# Side-chain swaps in a nanobody against a SAR202 methyltransferase domain

A tyrosine on a short helix, almost at the end of the target chain, marked the site, with aspartates and a stretch of hydrophobic loop nearby. The target was the methylated-DNA-[protein]-cysteine S-methyltransferase DNA binding domain-containing protein of a SAR202 cluster bacterium, and the binder was a 116-residue nanobody. All structures and binding outcomes here were computed, and none was tested experimentally.

Target sequence: MINCANKLPNTFEKIYAVVSSIPLGLVMTYSQVALYSGVTNPRLVGNALFKLNENNRNIPWQRVVNSRGRISDRSQEQMKNQKNLLESEGVCFDENDRIDLDIYGV

Starting nanobody: QVQLQESGGGLVQAGGSLRLSCVASGRISDDTLMVWFRQAPGKERKFVAAIKGDRTDYAESVKGRFTISRDNAKNTVHLQMNSLKPEDTAVYYCHSADFFTGKSYWGKGTQVTVSS

Backbone model:
């Protein structure tokens, strides 16, 4: 049976461990989180972070951004919340709402 | 564990200059993000300047007046503050973040007071 067996709760725990290790003031891309988690599909990272509301986990999800240094498209409220959290952590956005990944990335 | 210690604060007249230093007890490298924040009385802590490797970033309010630099051999980051204004009055904090250790640290802060 080929199914989501490779997406066991252990896989999400690996993702959460990597995200939890991102220090205040730094960000990772979804692909970087996948790489450090030993996960081949970066979409699993998005799935794991989406599930955080259900898990009631205190994980610094705000520190994960896309490869363009932008907050991923979602509700305007969620995007503003993530931006506010990152700005309070000292992560700056330029006039195009991009984060300079050479400075704030890993 | 790493400790950060700021120095170089003090009282200065408007238009004057100060140079802040942040000395780390452990090694800092080109991969370490070093950030200066400041906090004025009754206000939130705000970003001032960041450096990682040879790349720098500045809050709009300090561009052209402040310069961040690093000396990895001495485990030190500096903030050269020129053309100081009363609104620059704050406690200045140094912050470091290093992904490879998974650690970040705050200094205890140094007071900068700019009199008119």
């Amino acid at each position: 049976m080929i199914n989501c067996a490779n997406k066991l709760p252990n896989t999400f725990e690996k993702i959460y461990a990597v995200v939890s290790s991102i220090p205040l003031g730094l960000v990772m891309t979804y692909s970087q989180v996948a790489l450090y988690s030993g996960v081949t599909n970066p979409r699993l990272v998005g799935n794991a972070l989406f599930k955080l509301n259900e898990n009631n986990r205190n994980i610094p999800w705000q520190r994960v951004v896309n490869s363009r240094g932008r907050i991923s498209d979602r509700s305007q409220e969620q995007m503003k919340n993530q931006k506010n959290l990152l700005e309070s952590e000292g992560v700056c956005f330029d006039e195009n709402d991009r984060i300079d990944l050479d400075i704030y990335g890993v | 564990q790493v400790q950060l210690q700021e120095s170089g604060g003090g009282l200065v007249q408007a238009g004057g200059s100060l140079r802040l230093s942040c000395v780390a007890s452990g090694r800092i490298s080109d991969d370490t993000l070093m950030v200066w924040f400041r906090q004025a009385p009754g206000k939130e802590r705000k970003f001032v300047a960041a450096i990682k490797g040879d790349r720098t970033d500045y809050a709009e309010s300090v561009k052209g007046r402040f310069t961040i630099s690093r000396d990895n051999a001495k485990n030190t980051v500096h903030l050269q503050m020129n053309s100081l204004k009363p609104e620059d009055t704050a406690v200045y904090y140094c912050h470091s973040a290093d992904f490879f250790t998974g650690k970040s640290y705050w200094g205890k802060g140094t007071q900068v007071t700019v009199s008119s």

Residues were numbered sequentially along each chain, without an antibody numbering scheme. Every swap was made in the binder, and each candidate was compared with the parent, the best design up to that point.

## 1. Phe99Leu + Gly102Ala

With Phe99Leu + Gly102Ala, predicted binding suffered badly. In the parent's CDR3, Phe99 lay against the target's Met28, Tyr36 and Val106, while Gly102 grazed its Ser21 and Pro23. The candidate could not be placed reliably on the target, and neither swap could be blamed individually.

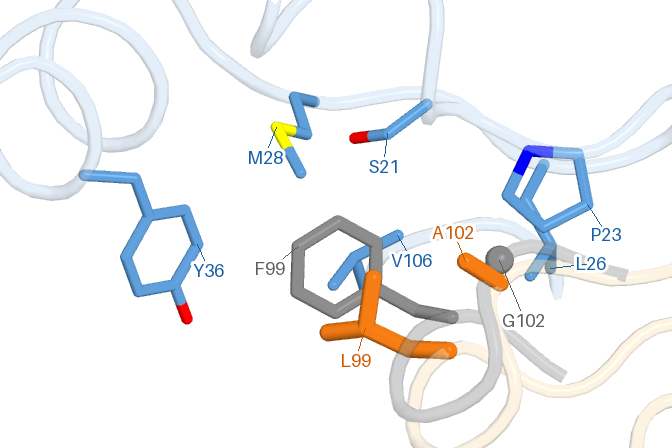
Phe99Leu + Gly102Ala near target Ser21, Pro23, Met28, Tyr36 and Val106, with old side chains gray, new ones orange and target residues blue. Here and below, any dashes link polar atoms that lie close in one sampled model; the text follows the consensus of the predictions, so the two can differ.

## 2. Asp57Lys

The Asp57Lys candidate was predicted to bind more avidly than the parent. Asp57, in CDR2, had hydrogen-bonded to the target's Tyr104. Lysine instead lay along target Ile103 and Tyr104 and formed a salt bridge with Asp100. A long, positive side chain apparently suited this partly acidic, partly hydrophobic surface. The candidate became the parent.

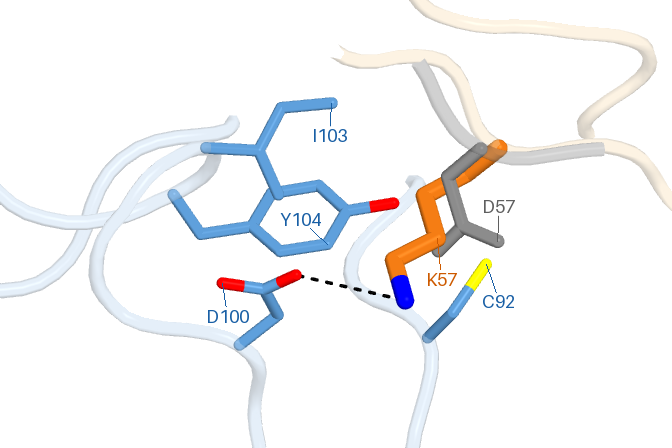
Asp57Lys with target Asp100, Ile103 and Tyr104.

## 3. Asp98Thr

Computed affinity following Asp98Thr turned out essentially unchanged. This CDR3 position only brushed the target's Pro23. Threonine added a faint touch on target Leu26, and binder Leu33 reached target Ile103, without evident benefit. The parent stayed.

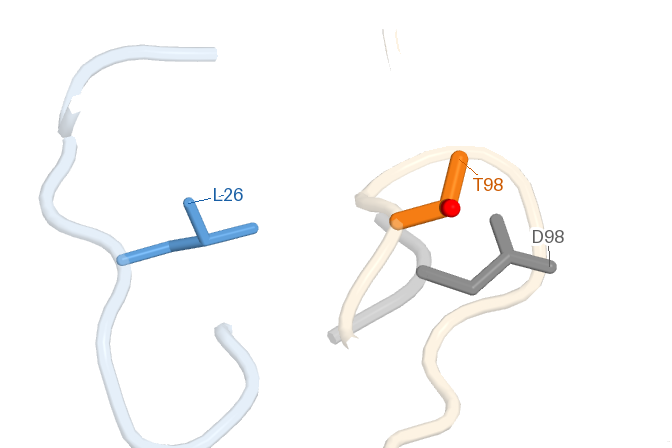
Asp98Thr beside target Leu26.

## 4. Lys57Ser

With Lys57Ser engineered in, the target was expected to find the binder a much looser partner. Serine touched and hydrogen-bonded to target Tyr104 but lost Ile103 and the Asp100 salt bridge. A new hydrogen bond from binder His95 to the target's Leu24 backbone did not compensate. Reach and positive charge seemed to matter more here than bonding to the tyrosine.

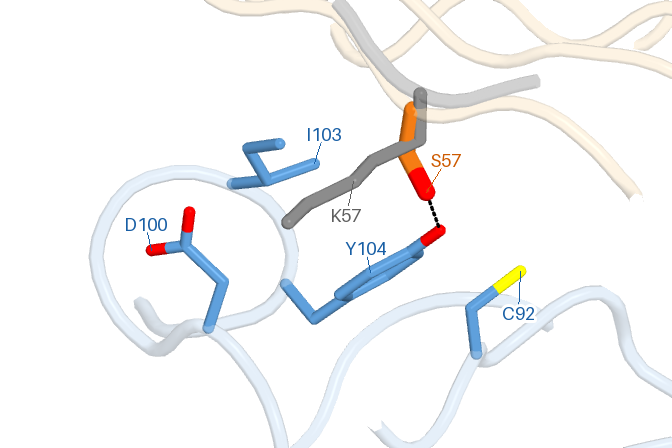
Lys57Ser with target Asp100, Ile103 and Tyr104.

## 5. Asp98Val

As for Asp98Val, modelled binding was about the same. Valine, like aspartate, merely skimmed the target's Pro23, although binder Lys52 gained a hydrogen bond to the backbone of target Asp102. Acidic, polar and hydrophobic residues had all fared alike at position 98, as might be expected at the interface's edge. Asp98 was retained.

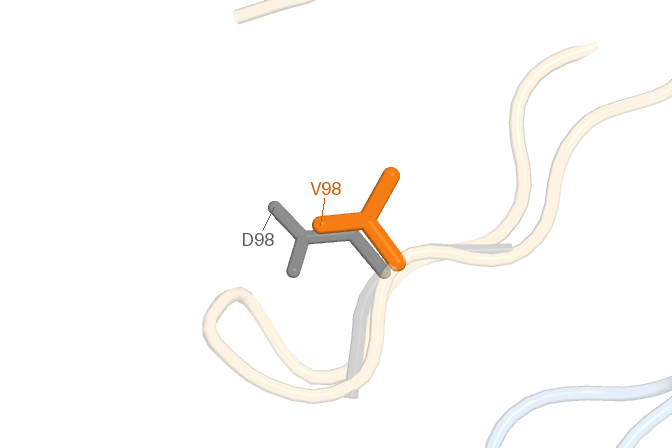
Asp98Val, with no target residue close enough to draw.

## 6. Ala97Tyr + Ser104Tyr

The Ala97Tyr + Ser104Tyr candidate was predicted to bind far less avidly than the parent. In CDR3, Ala97 had rested on the target's Leu26, and Ser104 had lightly touched its Pro23 and Leu24. No dependable binding arrangement emerged. Large rings replacing small side chains may have crowded this target loop, though either swap could have been responsible.

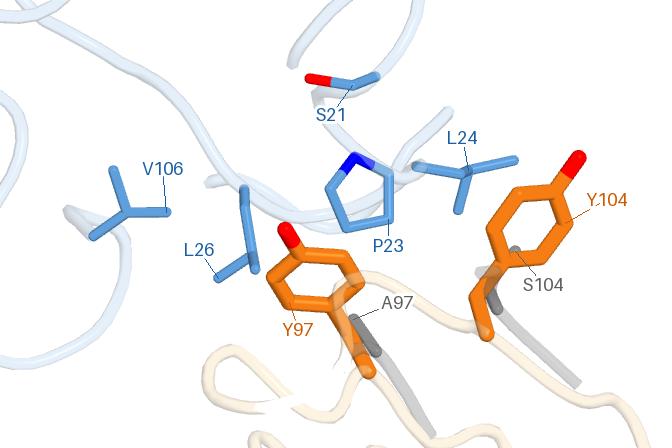
Ala97Tyr + Ser104Tyr laid onto the parent's pose, near target Pro23, Leu24 and Leu26.

## 7. Phe99Leu

Predicted affinity following Phe99Leu alone came out lower. Leucine kept the target's Val106 and picked up Pro23 and Leu26, but lost Met28 and Tyr36. Hydrophobicity alone seemed insufficient, with an aromatic ring better able to span the patch. The decline was milder than when Gly102Ala accompanied it, a difference the contacts did not explain.

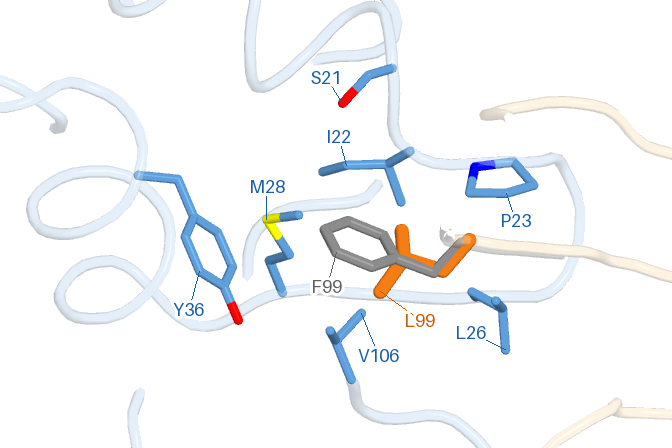
Phe99Leu among target Pro23, Leu26, Met28, Tyr36 and Val106.

## 8. Lys52Val + Ala97Val

Given Lys52Val + Ala97Val, the binder was modelled as a far looser partner, with no trustworthy placement. Lys52, in CDR2, had leaned on the target's Ile103 and hydrogen-bonded to its Gly105 backbone, a bond valine's side chain cannot make. Val97 also added branching where alanine had met target Leu26. Either change might have caused the decline.

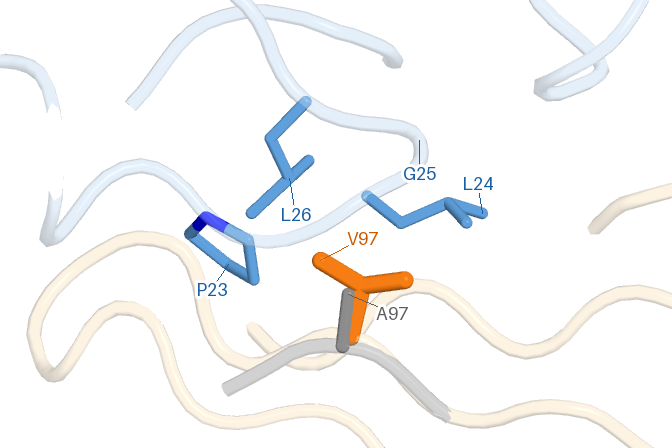
Ala97Val laid onto the parent's pose, beside target Pro23, Leu24, Gly25 and Leu26.

## 9. Phe99Gln

On the matter of Phe99Gln, computed binding suffered severely. Glutamine held only the target's Val106, giving up Met28 and Tyr36 without the substitute contacts leucine had found. A flexible polar amide was probably a poor match for this largely hydrophobic patch.

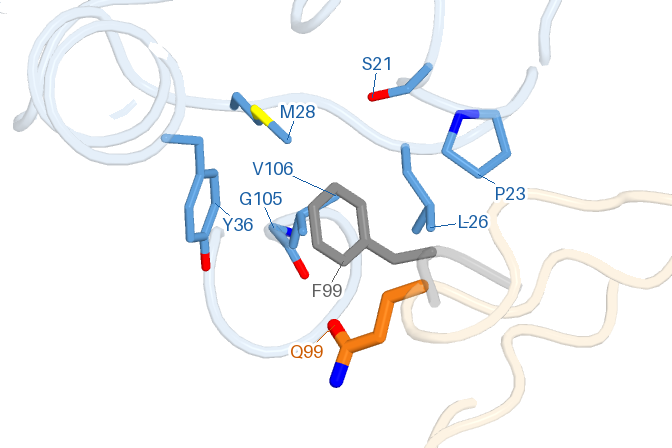
Phe99Gln with target Met28, Tyr36 and Val106.

## 10. Ile51Val + His95Arg

The Ile51Val + His95Arg candidate was expected to bind much less avidly than the parent. Ile51, in CDR2, had made only glancing contact with target Ile103, whereas His95, in CDR3, had sat against target Leu24. The modelled complex was too uncertain to read. A long, charged arginine beside that leucine was a plausible cause, but it was not tested alone.

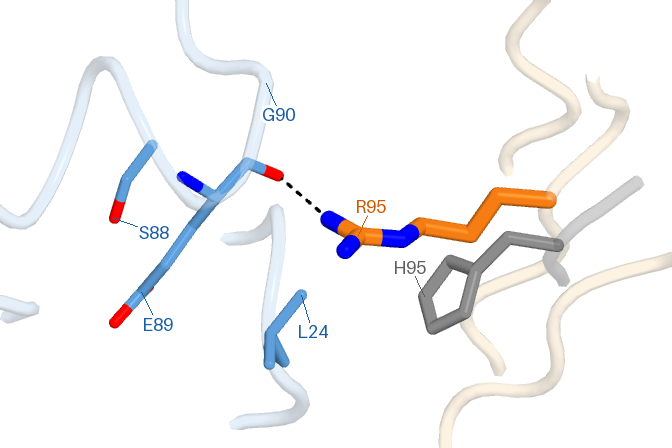
His95Arg near target Leu24, Ser88, Glu89 and Gly90.

## 11. Arg55Lys + Gly102Ala

Modelled affinity following Arg55Lys + Gly102Ala turned out higher. Arg55, in CDR2, had touched target Ile103 and formed a salt bridge with Asp102. Lysine gave up Ile103 but bridged to both Asp100 and Asp102. In CDR3, Ala102 settled against target Ser21, which glycine had only grazed, and binder Leu33 gained target Ile103. Better charge pairing or the added methyl could have helped, and both swaps were carried forward.

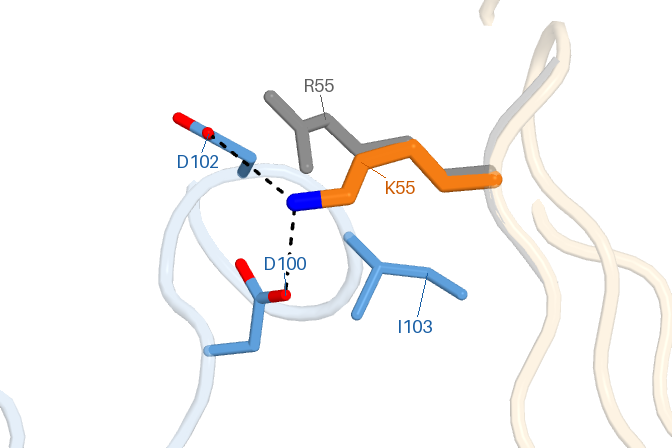
Arg55Lys with target Asp100, Asp102 and Ile103.

## 12. Lys103Arg

With Lys103Arg built in, the target was predicted to find the binder an equivalent partner. Both side chains at this CDR3 position scarcely reached target Pro23. Binder Lys55 lost its salt bridge to target Asp100 at no clear cost, suggesting that this bridge was not decisive. The parent stayed.

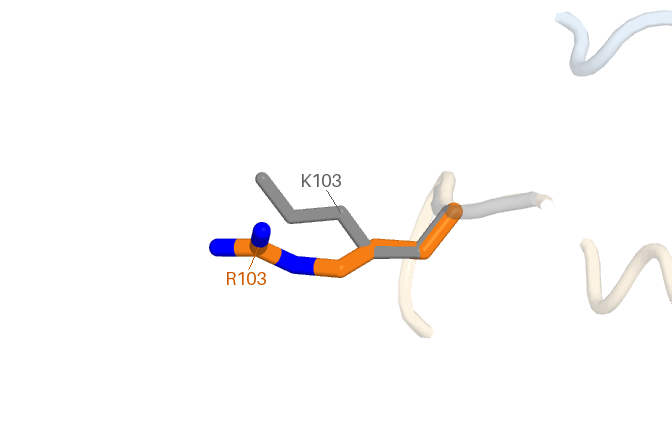
Lys103Arg, with no target residue near enough to show.

## 13. Ser104Leu

For Ser104Leu, predicted binding fell sharply, and the candidate found no convincing position on the target. Serine had only brushed the target's Pro23 and Leu24. Although those hydrophobic neighbours might seem to invite leucine, the result suggested too little room for it.

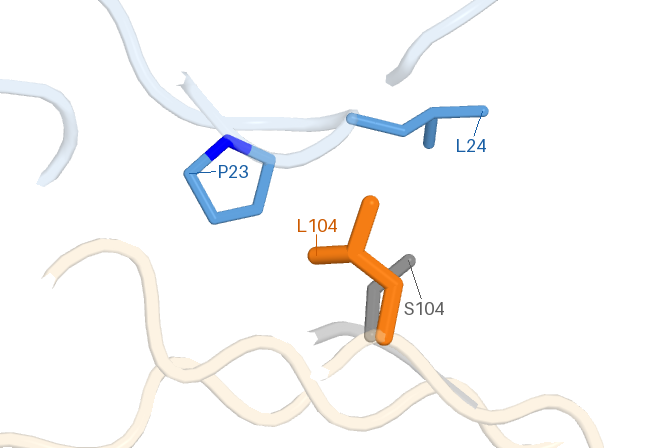
Ser104Leu laid onto the parent's pose, beside target Pro23 and Leu24.

## 14. Phe99Trp

The Phe99Trp candidate was modelled as binding more avidly than the parent. Tryptophan kept the target's Met28, Tyr36 and Val106 and extended to Ser21 and Ile22. Its larger ring system apparently covered more of the patch that leucine and glutamine had left partly bare. This became the parent.

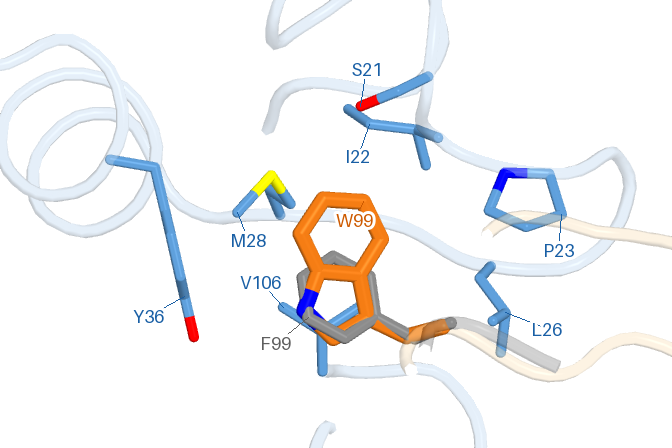
Phe99Trp among target Ser21, Ile22, Met28, Tyr36 and Val106.

## 15. Leu33Phe + Lys57Val

Computed affinity following Leu33Phe + Lys57Val was far lower, and the binding geometry was unreliable. Leu33, in CDR1, had nestled among the target's Gly25, Leu26, Ile103 and Tyr104, where phenylalanine may have been too bulky. Valine also removed the charge with which Lys57 paired with target Asp100. The two effects could not be separated.

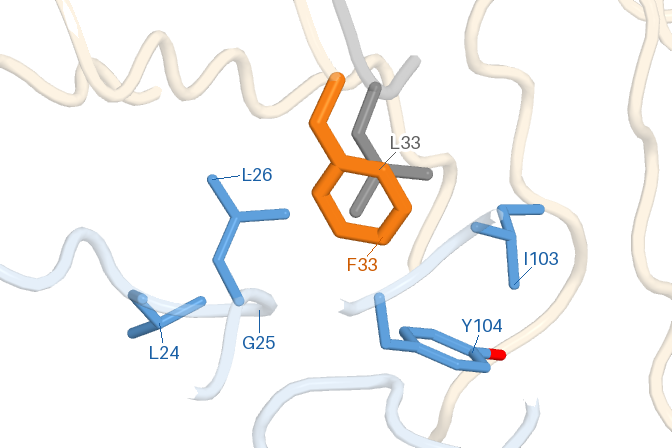
Leu33Phe with target Gly25, Leu26, Ile103 and Tyr104.

## 16. Ser104Thr

Ser104Thr was expected to make the binder a looser partner for the target. Threonine pressed more firmly on target Pro23 and Leu24, and binder His95 gained a hydrogen bond to the Leu24 backbone. However, binder Trp106 lost Leu24, and binder Lys57 lost target Tyr104. Even an extra methyl seemed to disturb the wider fit, consistent with the larger decline for leucine.

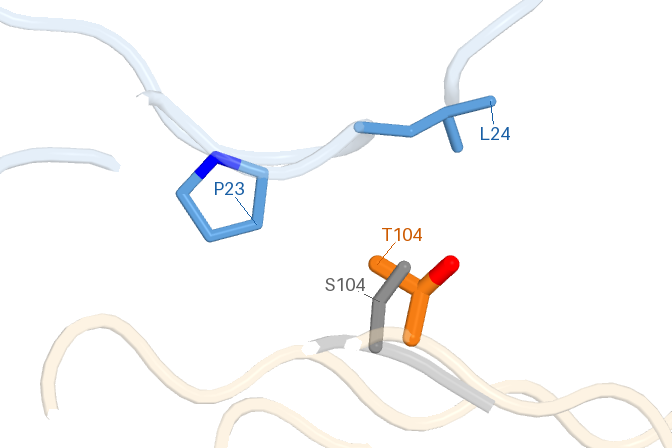
Ser104Thr beside target Pro23 and Leu24.

## 17. Leu33Ile + Thr56Val

In the case of Leu33Ile + Thr56Val, modelled binding suffered greatly, leaving no credible complex to inspect. Isoleucine moved the branch point of a side chain that had fitted among target Gly25, Leu26, Ile103 and Tyr104. Valine removed the hydroxyl from Thr56, a CDR2 residue that just skimmed target Ile103. Shape at position 33 may have mattered, but neither swap was isolated.

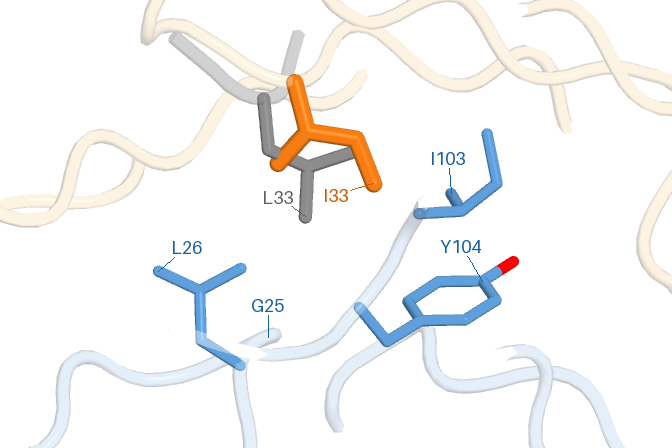
Leu33Ile with target Gly25, Leu26, Ile103 and Tyr104.

## 18. Trp99Asn

The Trp99Asn candidate was predicted to bind far less avidly than the parent. Asparagine retained only target Val106, abandoning Ser21, Ile22, Met28 and Tyr36. Binder Leu33 also lost target Gly25, and binder Lys57 lost target Tyr104. As with glutamine, an amide seemed unable to replace a broad aromatic surface.

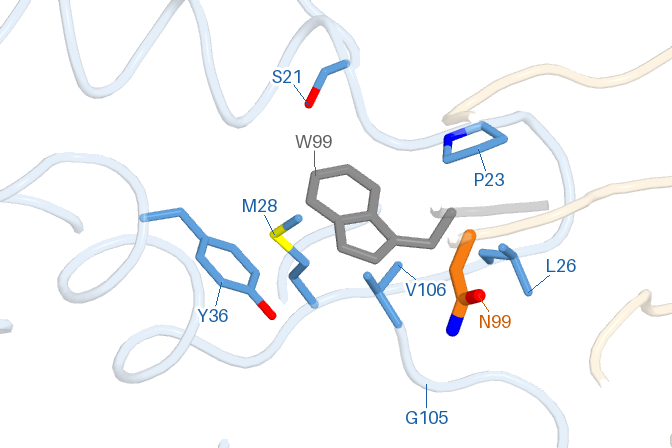
Trp99Asn with target Ser21, Met28, Tyr36 and Val106.

## 19. Lys52Arg + Gly53Asn

Predicted affinity following Lys52Arg + Gly53Asn turned out higher. Arginine preserved lysine's contact with target Ile103 and its hydrogen bond to the Gly105 backbone, and added a bond to the Ile103 backbone. Neighbouring position 53 made no lasting target contact before or after, and binder Lys57 lost target Tyr104. Arginine's additional hydrogen-bond donors offered one explanation, but Asn53 might have influenced the shape of CDR2. Both swaps were kept.

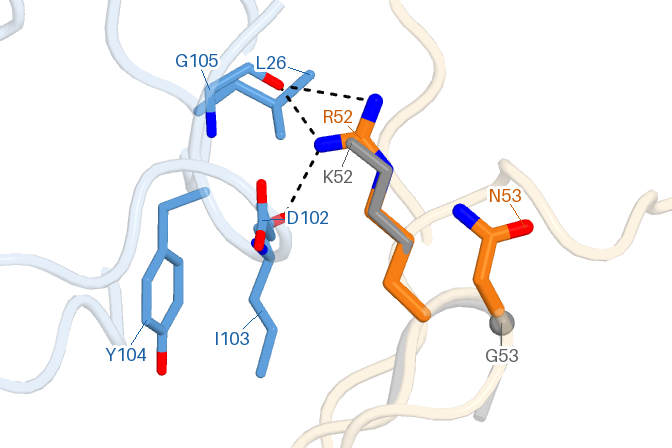
Lys52Arg + Gly53Asn near target Asp102, Ile103, Tyr104 and Gly105.

## The resulting design

Candidate 19 was the best overall, carrying Lys52Arg + Gly53Asn + Arg55Lys + Asp57Lys + Phe99Trp + Gly102Ala. Its interface was modelled with confidence, and its predicted binding was far better than the starting nanobody's.

Final nanobody: QVQLQESGGGLVQAGGSLRLSCVASGRISDDTLMVWFRQAPGKERKFVAAIRNDKTKYAESVKGRFTISRDNAKNTVHLQMNSLKPEDTAVYYCHSADWFTAKSYWGKGTQVTVSS

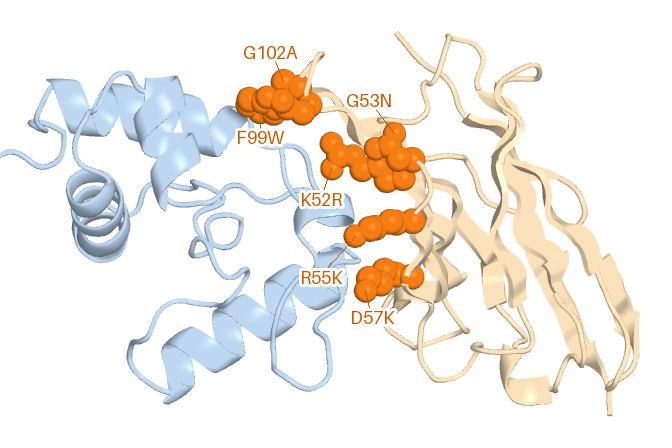
The final complex, with the target pale blue, the binder pale orange and side chains that differ from the start as orange spheres.

## What the predictions favored

The predictions favored a large aromatic at binder position 99. In the final model, tryptophan covered the target's Ser21, Pro23, Met28, Tyr36 and Val106 and hydrogen-bonded to Tyr36. They also favored long, positive side chains in CDR2: Lys57 paired with target Asp100, Lys55 with Asp100 and Asp102, and Arg52 bonded to the backbone of Ile103 and Gly105. Of these CDR2 gains, only Lys57 was established by a single swap.

The remaining interface was inherited. Binder Leu33 met target Gly25, Leu26 and Tyr104, Ala97 met Leu26, and His95 and Trp106 met Leu24. Swaps at binder positions 33, 95 and 97 fared badly, though always in pairs, so keeping those residues was the cautious choice. The framework's Phe37 and Phe47, never varied, covered target Glu89, Gly90 and Cys92.

The predictions argued against smaller or polar replacements for the ring at binder position 99, short or acidic residues at 57, and side chains bulkier than serine at 104. Positions 98 and 103 tolerated the swaps tried but offered no predicted gain.